The site on this DUF86 domain-containing protein from Bacteroidales posed a problem of mixed chemistry. Its largely helical surface set aromatic and aliphatic side chains beside charged ones, so a binder had to cover nonpolar groups without stranding charges away from water or a partner. The starting design was an acidic, 94-residue minibinder of three helices.

Target sequence: MREEIRNVGRLEHMLQAINVLLEYRDKYSETDIKNDPILFFGFAKHIEIIGEAAYKLTLEYKAQHKEAPWAPIEKMRHILVHGYYKIDKDSVMQVLKEDIEPLKPIIQKLFDEELEKHKDEI

Starting binder sequence: EDEEEFLEEILEFLEELAEIFERVLLSENKEERLKFALLYIDANLIQVAMEEDDDDDDEDDDEYYELKAEILDKFKSEFKELLKEVEEEEEEEQ

In silico complex, binder last:
Amino acid sequence: MREEIRNVGRLEHMLQAINVLLEYRDKYSETDIKNDPILFFGFAKHIEIIGEAAYKLTLEYKAQHKEAPWAPIEKMRHILVHGYYKIDKDSVMQVLKEDIEPLKPIIQKLFDEELEKHKDEI
Amino acid sequence: EDEEEFLEEILEFLEELAEIFERVLLSENKEERLKFALLYIDANLIQVAMEEDDDDDDEDDDEYYELKAEILDKFKSEFKELLKEVEEEEEEEQ
């Protein structure tokens, strides 16, 4: 029960990051994002947050909600190399251009449903 | 072993923040870049909060994330102060 309440917070973290990415994505060109460390690390970190939050959802929750592509989302947690491996900047741009916007309606619906389900425990 | 990895991760994180700070200082569009840098810092603070809530096999990770949060809070304060100065300069030029 308490672990399921953490799922609400994880979904909220995913939405917050998705919204930041979508707000700022169209303000900059691909060249600007790839060549500016402020932009590059900022976008990459938010992508990583989406994957990290999805990874931390309970296994039971993800098994019950197969409408989300959990495995691809969880792999986003590896988008930023911990100084050990250089990340492919084209991979960051591909995720940003193709993968984030479709997630928003899915994660928004899941968050709204989980928040309502657990509103008395929050 | 684990201490050496811990130190390397902290140093690399500090290098990222230092590079961001340097790029802001050299930027012609400081206000916008500072706002985005603050979003980067806030995302890192969210990550720290998620890691502290996790099923904890390794209490050394807690110390790492506490130090990371302390560093993030210090940089956040410095970036907010710089943003305020930048916003004041733009108002005076008008």
């Amino acid at each position: 029960m308490r672990e399921e309440i953490r799922n609400v917070g994880r979904l909220e973290h995913m939405l917050q990051a998705i919204n930041v990415l979508l707000e700022y994505r169209d303000k900059y060109s691909e060249t600007d994002i790839k060549n500016d460390p402020i932009l590059f690390f900022g976008f990459a970190k938010h992508i990583e947050i989406i994957g990290e939050a999805a990874y931390k959802l309970t296994l039971e929750y993800k098994a019950q909600h197969k409408e989300a592509p959990w495995a691809p989302i969880e792999k986003m947690r590896h988008i930023l190399v911990h100084g050990y491996y250089k990340i492919d900047k084209d991979s960051v741009m591909q995720v940003l251009k193709e993968d984030i916007e479709p997630l928003k309606p899915i994660i928004q619906k899941l968050f709204d449903e989980e928040l309502e389900k657990h509103k008395d425990e929050i | 072993e684990d201490e050496e990895e811990f130190l390397e991760e902290i140093l690399e994180f500090l290098e990222e923040l230092a590079e961001i700070f340097e790029r802001v200082l050299l930027s012609e569009n400081k206000e916008e870049r500072l706002k985005f840098a603050l979003l980067y810092i806030d995302a890192n603070l969210i990550q720290v909060a998620m890691e502290e809530d996790d099923d904890d096999d390794d209490e050394d990770d807690d110390e790492y994330y506490e130090l990371k949060a302390e560093i993030l809070d210090k940089f956040k304060s410095e970036f907010k102060e710089l943003l305020k100065e930048v916003e004041e300069e733009e108002e005076e030029e008008q």

All structures and binding outcomes described here were computed predictions, and none was measured. Each round applied one or two swaps to the reference, meaning the best binder so far, and compared the variant with it.

## Round 1: Glu16Val

Glu16Val, in the binder's first helix, was predicted to strengthen binding and became the reference. The glutamate had rested against target Phe41, whereas the valine met target Tyr84. A small nonpolar group plausibly suited these aromatic surroundings better than a carboxylate. Farther away, binder Gln47 gained contact with target Glu52, and binder Met50 formed a backbone hydrogen bond to target Arg10.

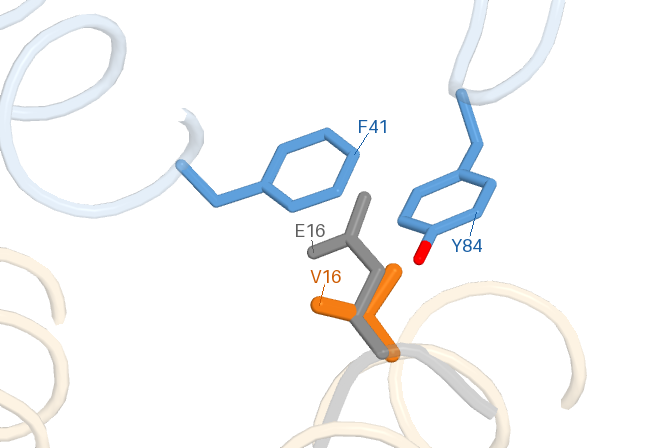
Glu16Val with target Phe41 and Tyr84, showing the old side chain in gray, the new one in orange and target residues in blue. Here and below, any dashes link polar atoms that lie close in one sampled model; the text follows the consensus of the predictions, so the two can differ.

## Round 2: Ala43Phe and Glu51Arg

With Ala43Phe and Glu51Arg in the second helix, predicted affinity fell sharply. The alanine had sat against target Lys45 and His46, while the glutamate had formed a salt bridge with target Lys56, close to target Glu52. The variant could not be placed reliably. Crowding by the new ring and loss of the salt bridge were both possible causes.

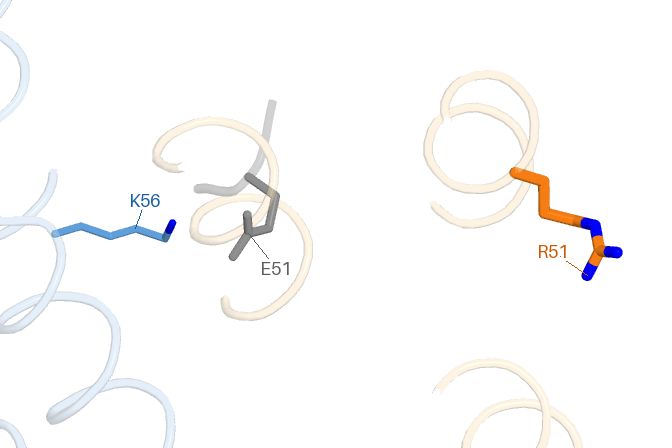
Glu51Arg beside target Lys56, with the variant superimposed on the earlier design's pose.

## Round 3: Glu19Asp and Asn44Gln

The pair Glu19Asp and Asn44Gln ranked far lower than the reference. Binder Glu19 had touched target Pro37 and hydrogen-bonded to target Tyr84, and binder Asn44 had hydrogen-bonded to target Lys45. Each swap kept the functional group but altered its reach by one methylene, and no dependable binding mode emerged. At least one position may therefore have been sensitive to length.

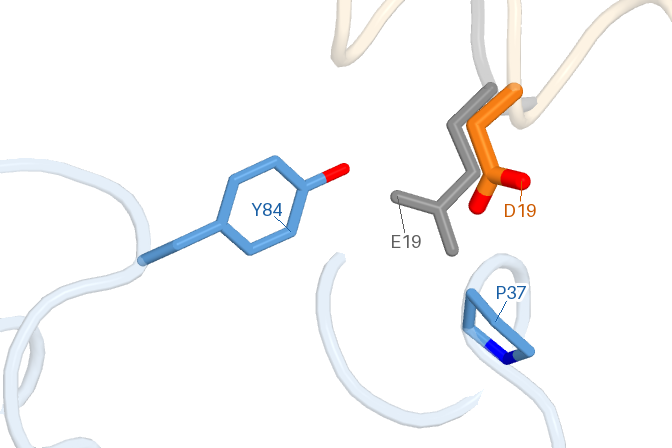
Glu19Asp with target Pro37 and Tyr84.

## Round 4: Val24Asn

Predicted binding was much weaker after Val24Asn in the first helix. Both valine and asparagine only grazed target Ile38, so the contacts did not explain the loss. Asparagine is polar and a poor helix former, and it may have disturbed the binder's own structure.

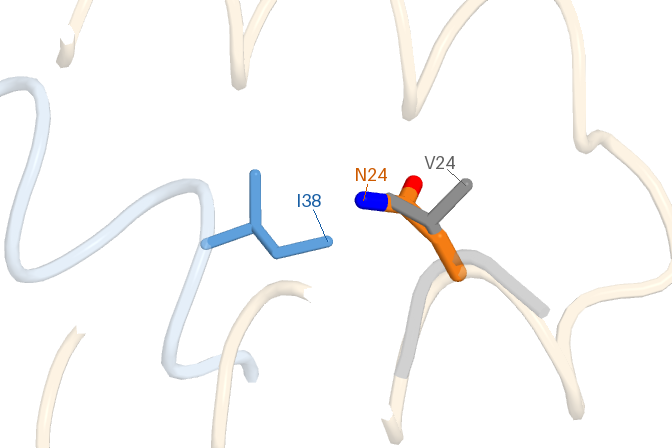
Val24Asn near target Ile38.

## Round 5: Phe36His

Phe36His, in the second helix, was predicted to be very harmful. The phenylalanine had nestled among target Tyr24, Ile38, Leu39, Gly42 and Phe43, whereas the histidine variant had no well-defined position on the target. Histidine retained an aromatic ring, but probably one too small and polar for this hydrophobic patch.

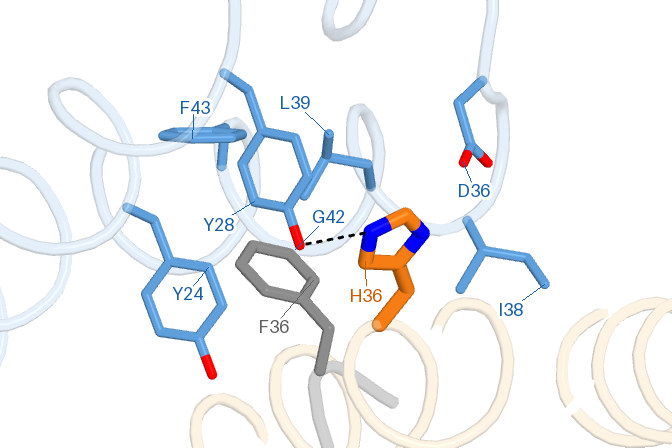
Phe36His amid target residues including Tyr24, Ile38, Leu39, Gly42 and Phe43.

## Round 6: Tyr40Leu

One helical turn along, Tyr40Leu was predicted to weaken binding greatly. The tyrosine had lain across target Phe41, Gly42 and Lys45, and with leucine the arrangement of the complex became uncertain. Hydrophobicity alone was apparently insufficient. Glycine leaves a shallow opening on a helix, which a flat ring may cover better than a branched chain.

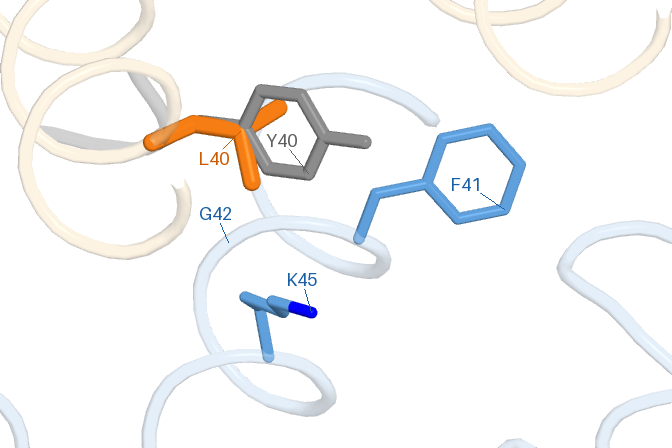
Tyr40Leu with target Phe41, Gly42 and Lys45.

## Round 7: Glu19Phe and Phe36Tyr

Together, Glu19Phe and Phe36Tyr ranked lower. Binder Phe19 touched target Pro37 and Phe41 but gave up the hydrogen bond to target Tyr84. Binder Tyr36 kept target Ile38 and Leu39 while exchanging Tyr24, Gly42 and Phe43 for Tyr28 and Asp36, and binder Glu32 lost its hydrogen bond to target Tyr28. The added hydroxyl may have displaced the ring from its nonpolar seat, although either swap could have been responsible.

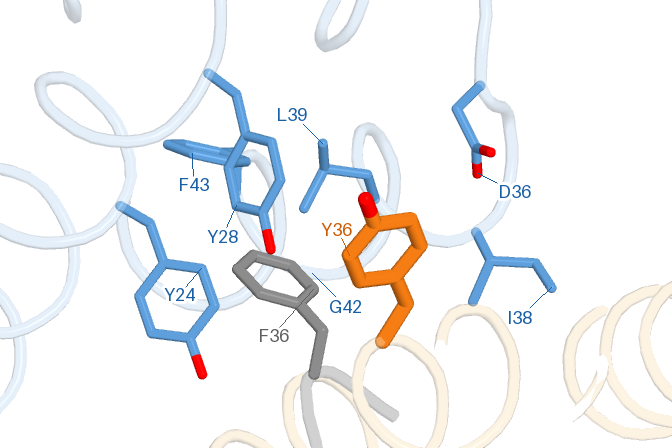
Phe36Tyr with target residues including Tyr24, Tyr28, Asp36, Ile38 and Leu39.

## Round 8: Arg23Glu and Tyr40Phe

Predicted affinity rose greatly with Arg23Glu and Tyr40Phe, and both joined Val16 in the new reference. Binder Glu23 lay against target Pro37 and Ile38, as the arginine had. Binder Phe40 retained target Phe41, Gly42 and Lys45 and added Tyr84. The first helix also engaged a target loop more fully, with binder Glu12 reaching target Gly83 and Tyr85 and binder Glu15 reaching that same tyrosine.

Removing the hydroxyl may have let the ring settle beside the target's aromatic groups without burying a polar atom. Neither swap was made alone, however, so the gain belonged to the pair.

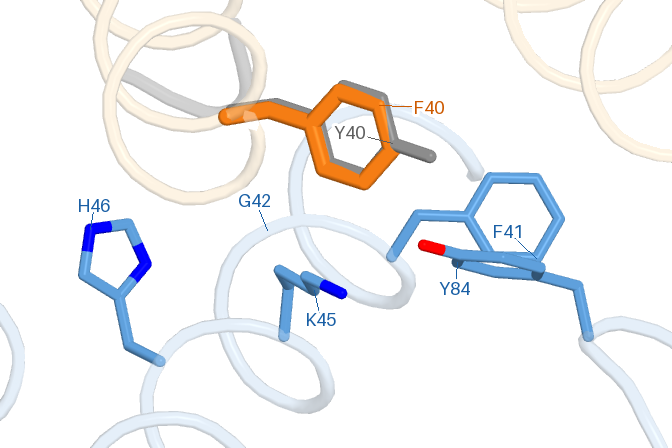
Tyr40Phe with target Phe41, Gly42, Lys45, His46 and Tyr84.

## Round 9: Phe40Asn

Phe40Asn ranked far below the new reference. It replaced the ring spanning target Phe41, Gly42, Lys45 and Tyr84 with a short amide, and no trustworthy complex was obtained. Taken with the earlier leucine, this suggested that the position needed a broad aromatic face.

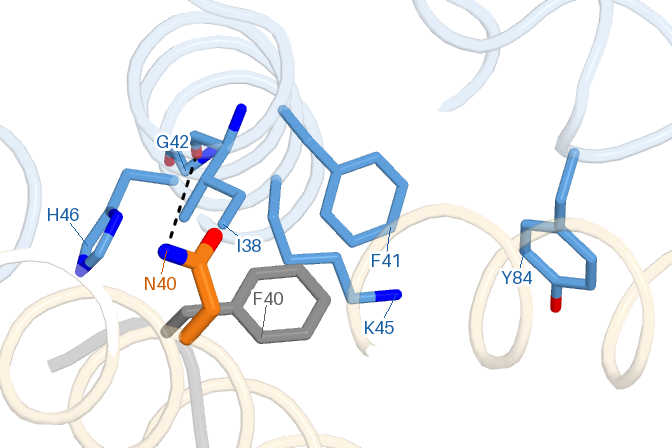
Phe40Asn with target residues including Phe41, Gly42, Lys45 and Tyr84.

## Round 10: Ile20Leu and Glu88Ala

Combining Ile20Leu with Glu88Ala gave weaker predicted binding. The isoleucine had touched target Ile38 and Phe41, while the leucine kept Ile38 but traded Phe41 for Pro37. Binder position 88, in the third helix, made no consistent target contact in either form. Altered branching at position 20 was the more direct explanation, though an indirect effect of the alanine remained possible.

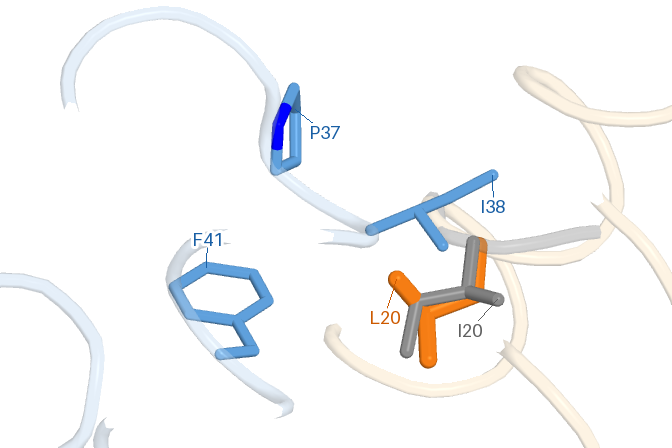
Ile20Leu beside target Pro37, Ile38 and Phe41.

## Round 11: Val24Phe and Met50Val

Val24Phe with Met50Val caused a large fall in predicted affinity. Late in the second helix, the methionine had extended among target Arg10, His13, Glu52, Ala53 and Lys56, whereas valine merely brushed His13 and Lys56. Binder Asp53 also lost its salt bridge to target Arg10. Valine was probably too short for this space. Binder Phe24 remained marginal to target Ile38 but could have contributed, since that position had already proved sensitive.

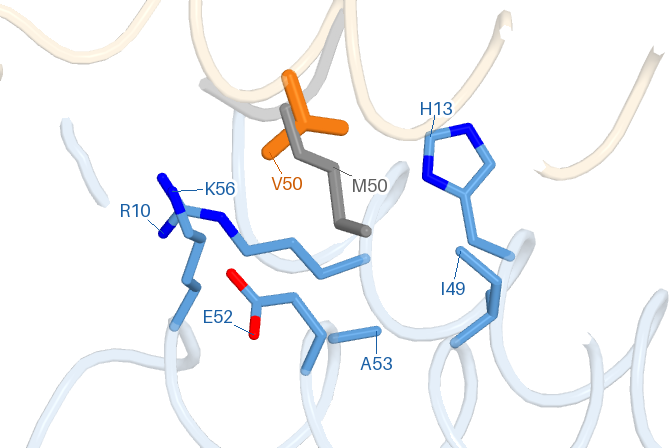
Met50Val with target Arg10, His13, Ile49, Glu52, Ala53 and Lys56.

## Round 12: Glu19Tyr and Glu51Lys

The swaps Glu19Tyr and Glu51Lys were jointly predicted to be harmful. The tyrosine kept target Pro37 and gained Phe41, but lost the glutamate's hydrogen bond, which in this reference went to target Tyr85. The lysine formed a salt bridge with target Glu52 but faced a like charge in target Lys56, the glutamate's former partner. Reversing the charge thus seemed only to relocate a repulsion.

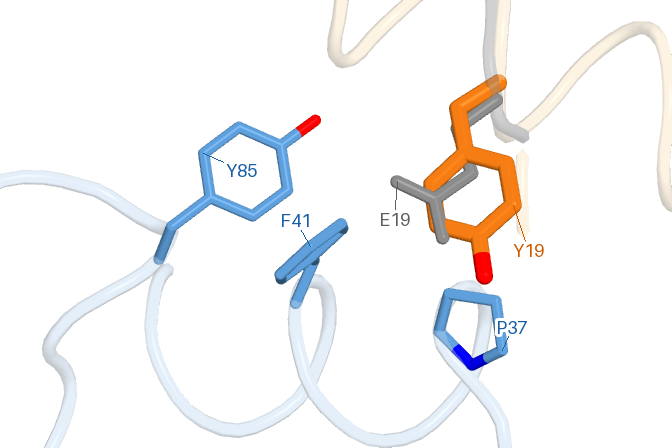
Glu19Tyr with target Pro37, Phe41 and Tyr85.

## Round 13: Asn44Tyr

On its own, Asn44Tyr made predicted binding far weaker. From the middle of the second helix, the asparagine had leaned against target Lys45 and hydrogen-bonded to it. The variant's placement was unresolved, but a bulky phenol would probably have struggled to reproduce that compact polar contact.

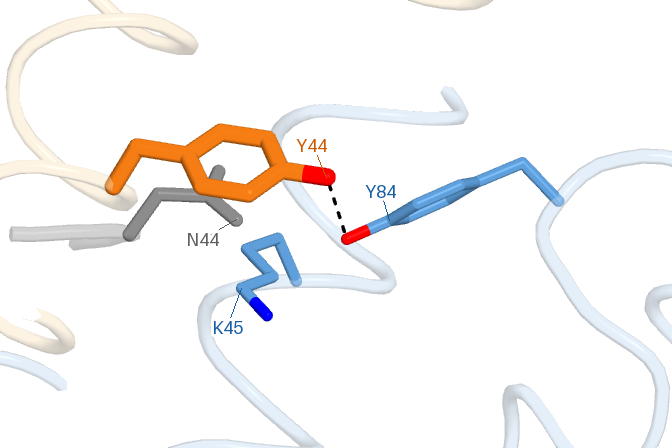
Asn44Tyr with target Lys45 and Tyr84.

## Round 14: Asp55Glu

Asp55Glu, in the loop after the second helix, was predicted to be harmless but offered no clear gain and was not retained. The aspartate's salt bridge with target Arg6 gave way to a glancing contact with target Arg2. This peripheral ion pair apparently contributed little, as is common where water screens charges.

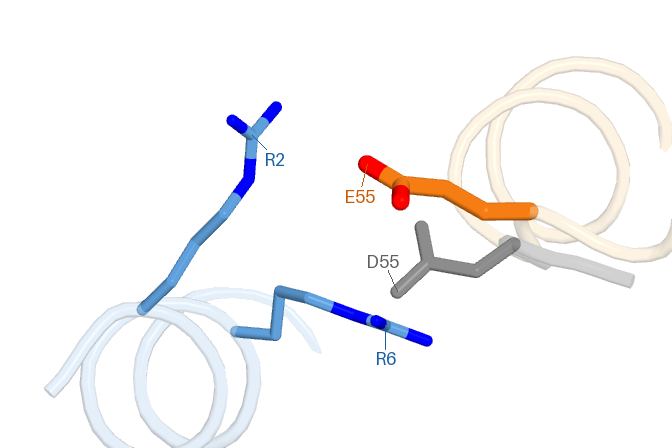
Asp55Glu near target Arg2 and Arg6.

## Round 15: Glu15Gln and Met50Gly

The variant carrying Glu15Gln and Met50Gly ranked lower. Binder Gln15 preserved the contact with target Tyr85, but glycine maintained none of the methionine's contacts, and the salt bridge from binder Asp53 to target Arg10 again disappeared. The vacated space and glycine's low helix propensity were likely causes, although the swaps were not separated.

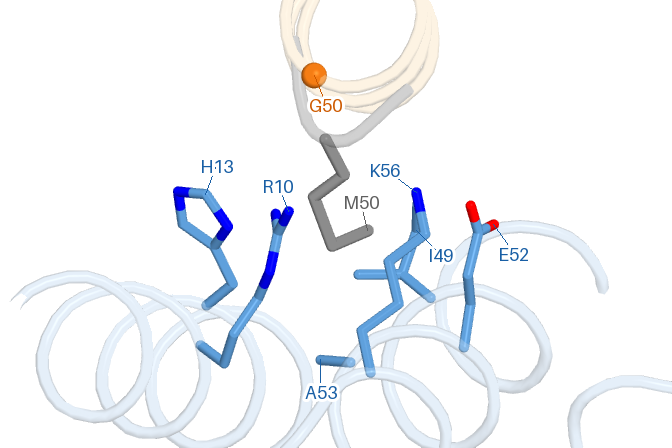
Met50Gly with target Arg10, His13, Ile49, Glu52, Ala53 and Lys56.

## Round 16: Glu19Trp and Phe40Thr

Predicted affinity fell steeply with Glu19Trp and Phe40Thr. The threonine kept target Gly42 and Lys45 and hydrogen-bonded to His46, but no longer reached Phe41 or Tyr84. The tryptophan touched target Pro37 and Phe41 without the hydrogen bond to Tyr85, and binder Glu15 and Val16 also lost that tyrosine. The new contacts seemingly could not compensate for a looser hold on the target's aromatic loop.

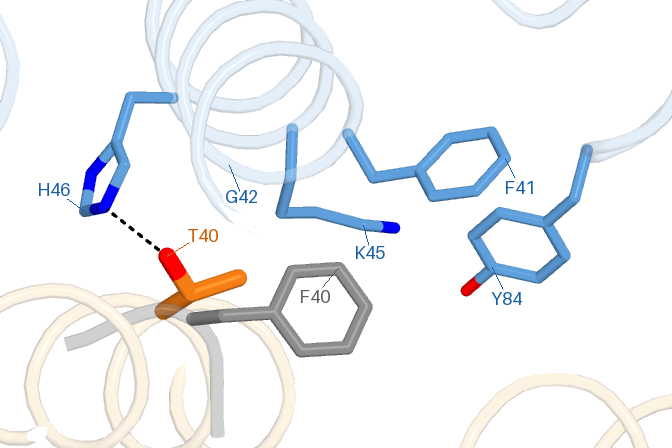
Phe40Thr with target Phe41, Gly42, Lys45, His46 and Tyr84.

## Round 17: Glu15Ser

Glu15Ser left predicted binding essentially unchanged, and the reference stood. Serine touched target Tyr85 as glutamate had, and binder Val16 gained a backbone hydrogen bond to that residue. Neither length nor negative charge appeared necessary at this first-helix position.

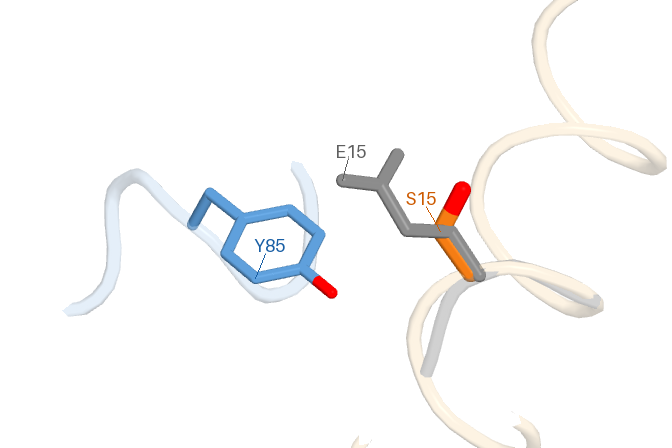
Glu15Ser beside target Tyr85.

## Round 18: Arg33Ala

Arg33Ala, early in the second helix, ranked about level with the reference and was not carried forward. Truncation removed a salt bridge with target Asp36 and most of the contact with target Ile38. The attraction may have only just repaid the cost of desolvating and ordering a flexible arginine.

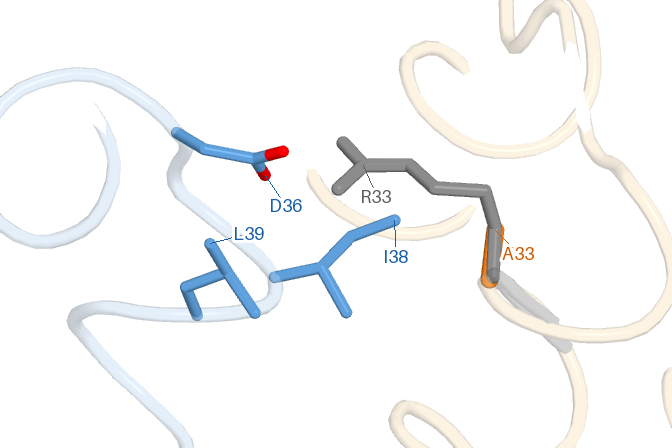
Arg33Ala with target Asp36, Ile38 and Leu39.

## Round 19: Phe36Ser

Phe36Ser was predicted to weaken binding severely. Without the ring that had joined target Tyr24, Ile38, Leu39, Gly42 and Phe43, the binder found no convincing orientation. As with histidine, a smaller and more polar group probably left the hydrophobic patch poorly covered.

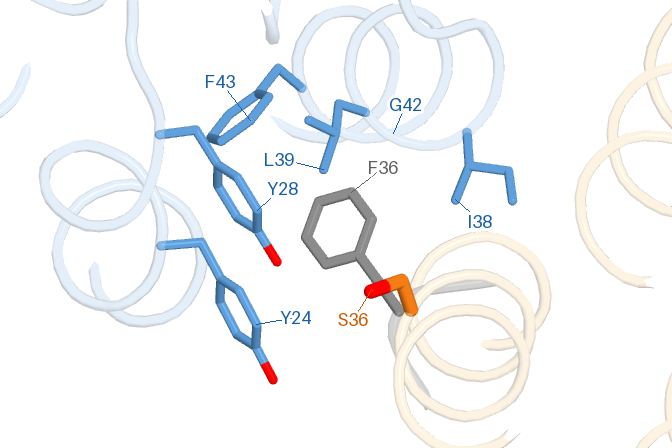
Phe36Ser superimposed on the earlier design's pose, with target Tyr24, Tyr28, Ile38, Leu39, Gly42 and Phe43.

## The final design and what the predictions favored

The best design was the reference from round 8, carrying Glu16Val, Arg23Glu and Tyr40Phe. It ranked far higher than the start, and its interface was predicted with confidence.

Final binder sequence: EDEEEFLEEILEFLEVLAEIFEEVLLSENKEERLKFALLFIDANLIQVAMEEDDDDDDEDDDEYYELKAEILDKFKSEFKELLKEVEEEEEEEQ

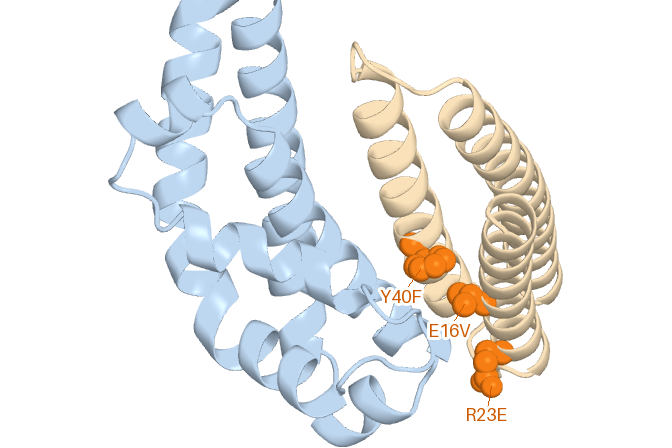
The final complex, with the target in pale blue, the binder in pale orange and side chains that differ from the start as orange spheres.

The predictions favored an interface carried by the binder's second helix, with Phe36 in the hydrophobic patch around target Leu39 and Phe43, and Phe40 across target Phe41, Gly42 and Tyr84. They also favored the compact binder Asn44 beside target Lys45 and, on evidence from paired swaps, the long binder Met50 near target His13. On the first helix, the preferred design offered nonpolar Val16 and Ile20 to the target's rings, kept Val24, and used Glu19 for a hydrogen bond. Binder Glu23 was supported only in combination with Phe40.

The charges at binder position 15 and 33, and the salt bridge from position 55, appeared individually dispensable. The changes to avoid were smaller or more polar replacements for the two phenylalanines, a bulky ring at position 44 and asparagine at position 24. Less certainly, the predictions also disfavored shortening Met50, making position 51 positive, or exchanging the hydrogen bond of Glu19 for aromatic bulk.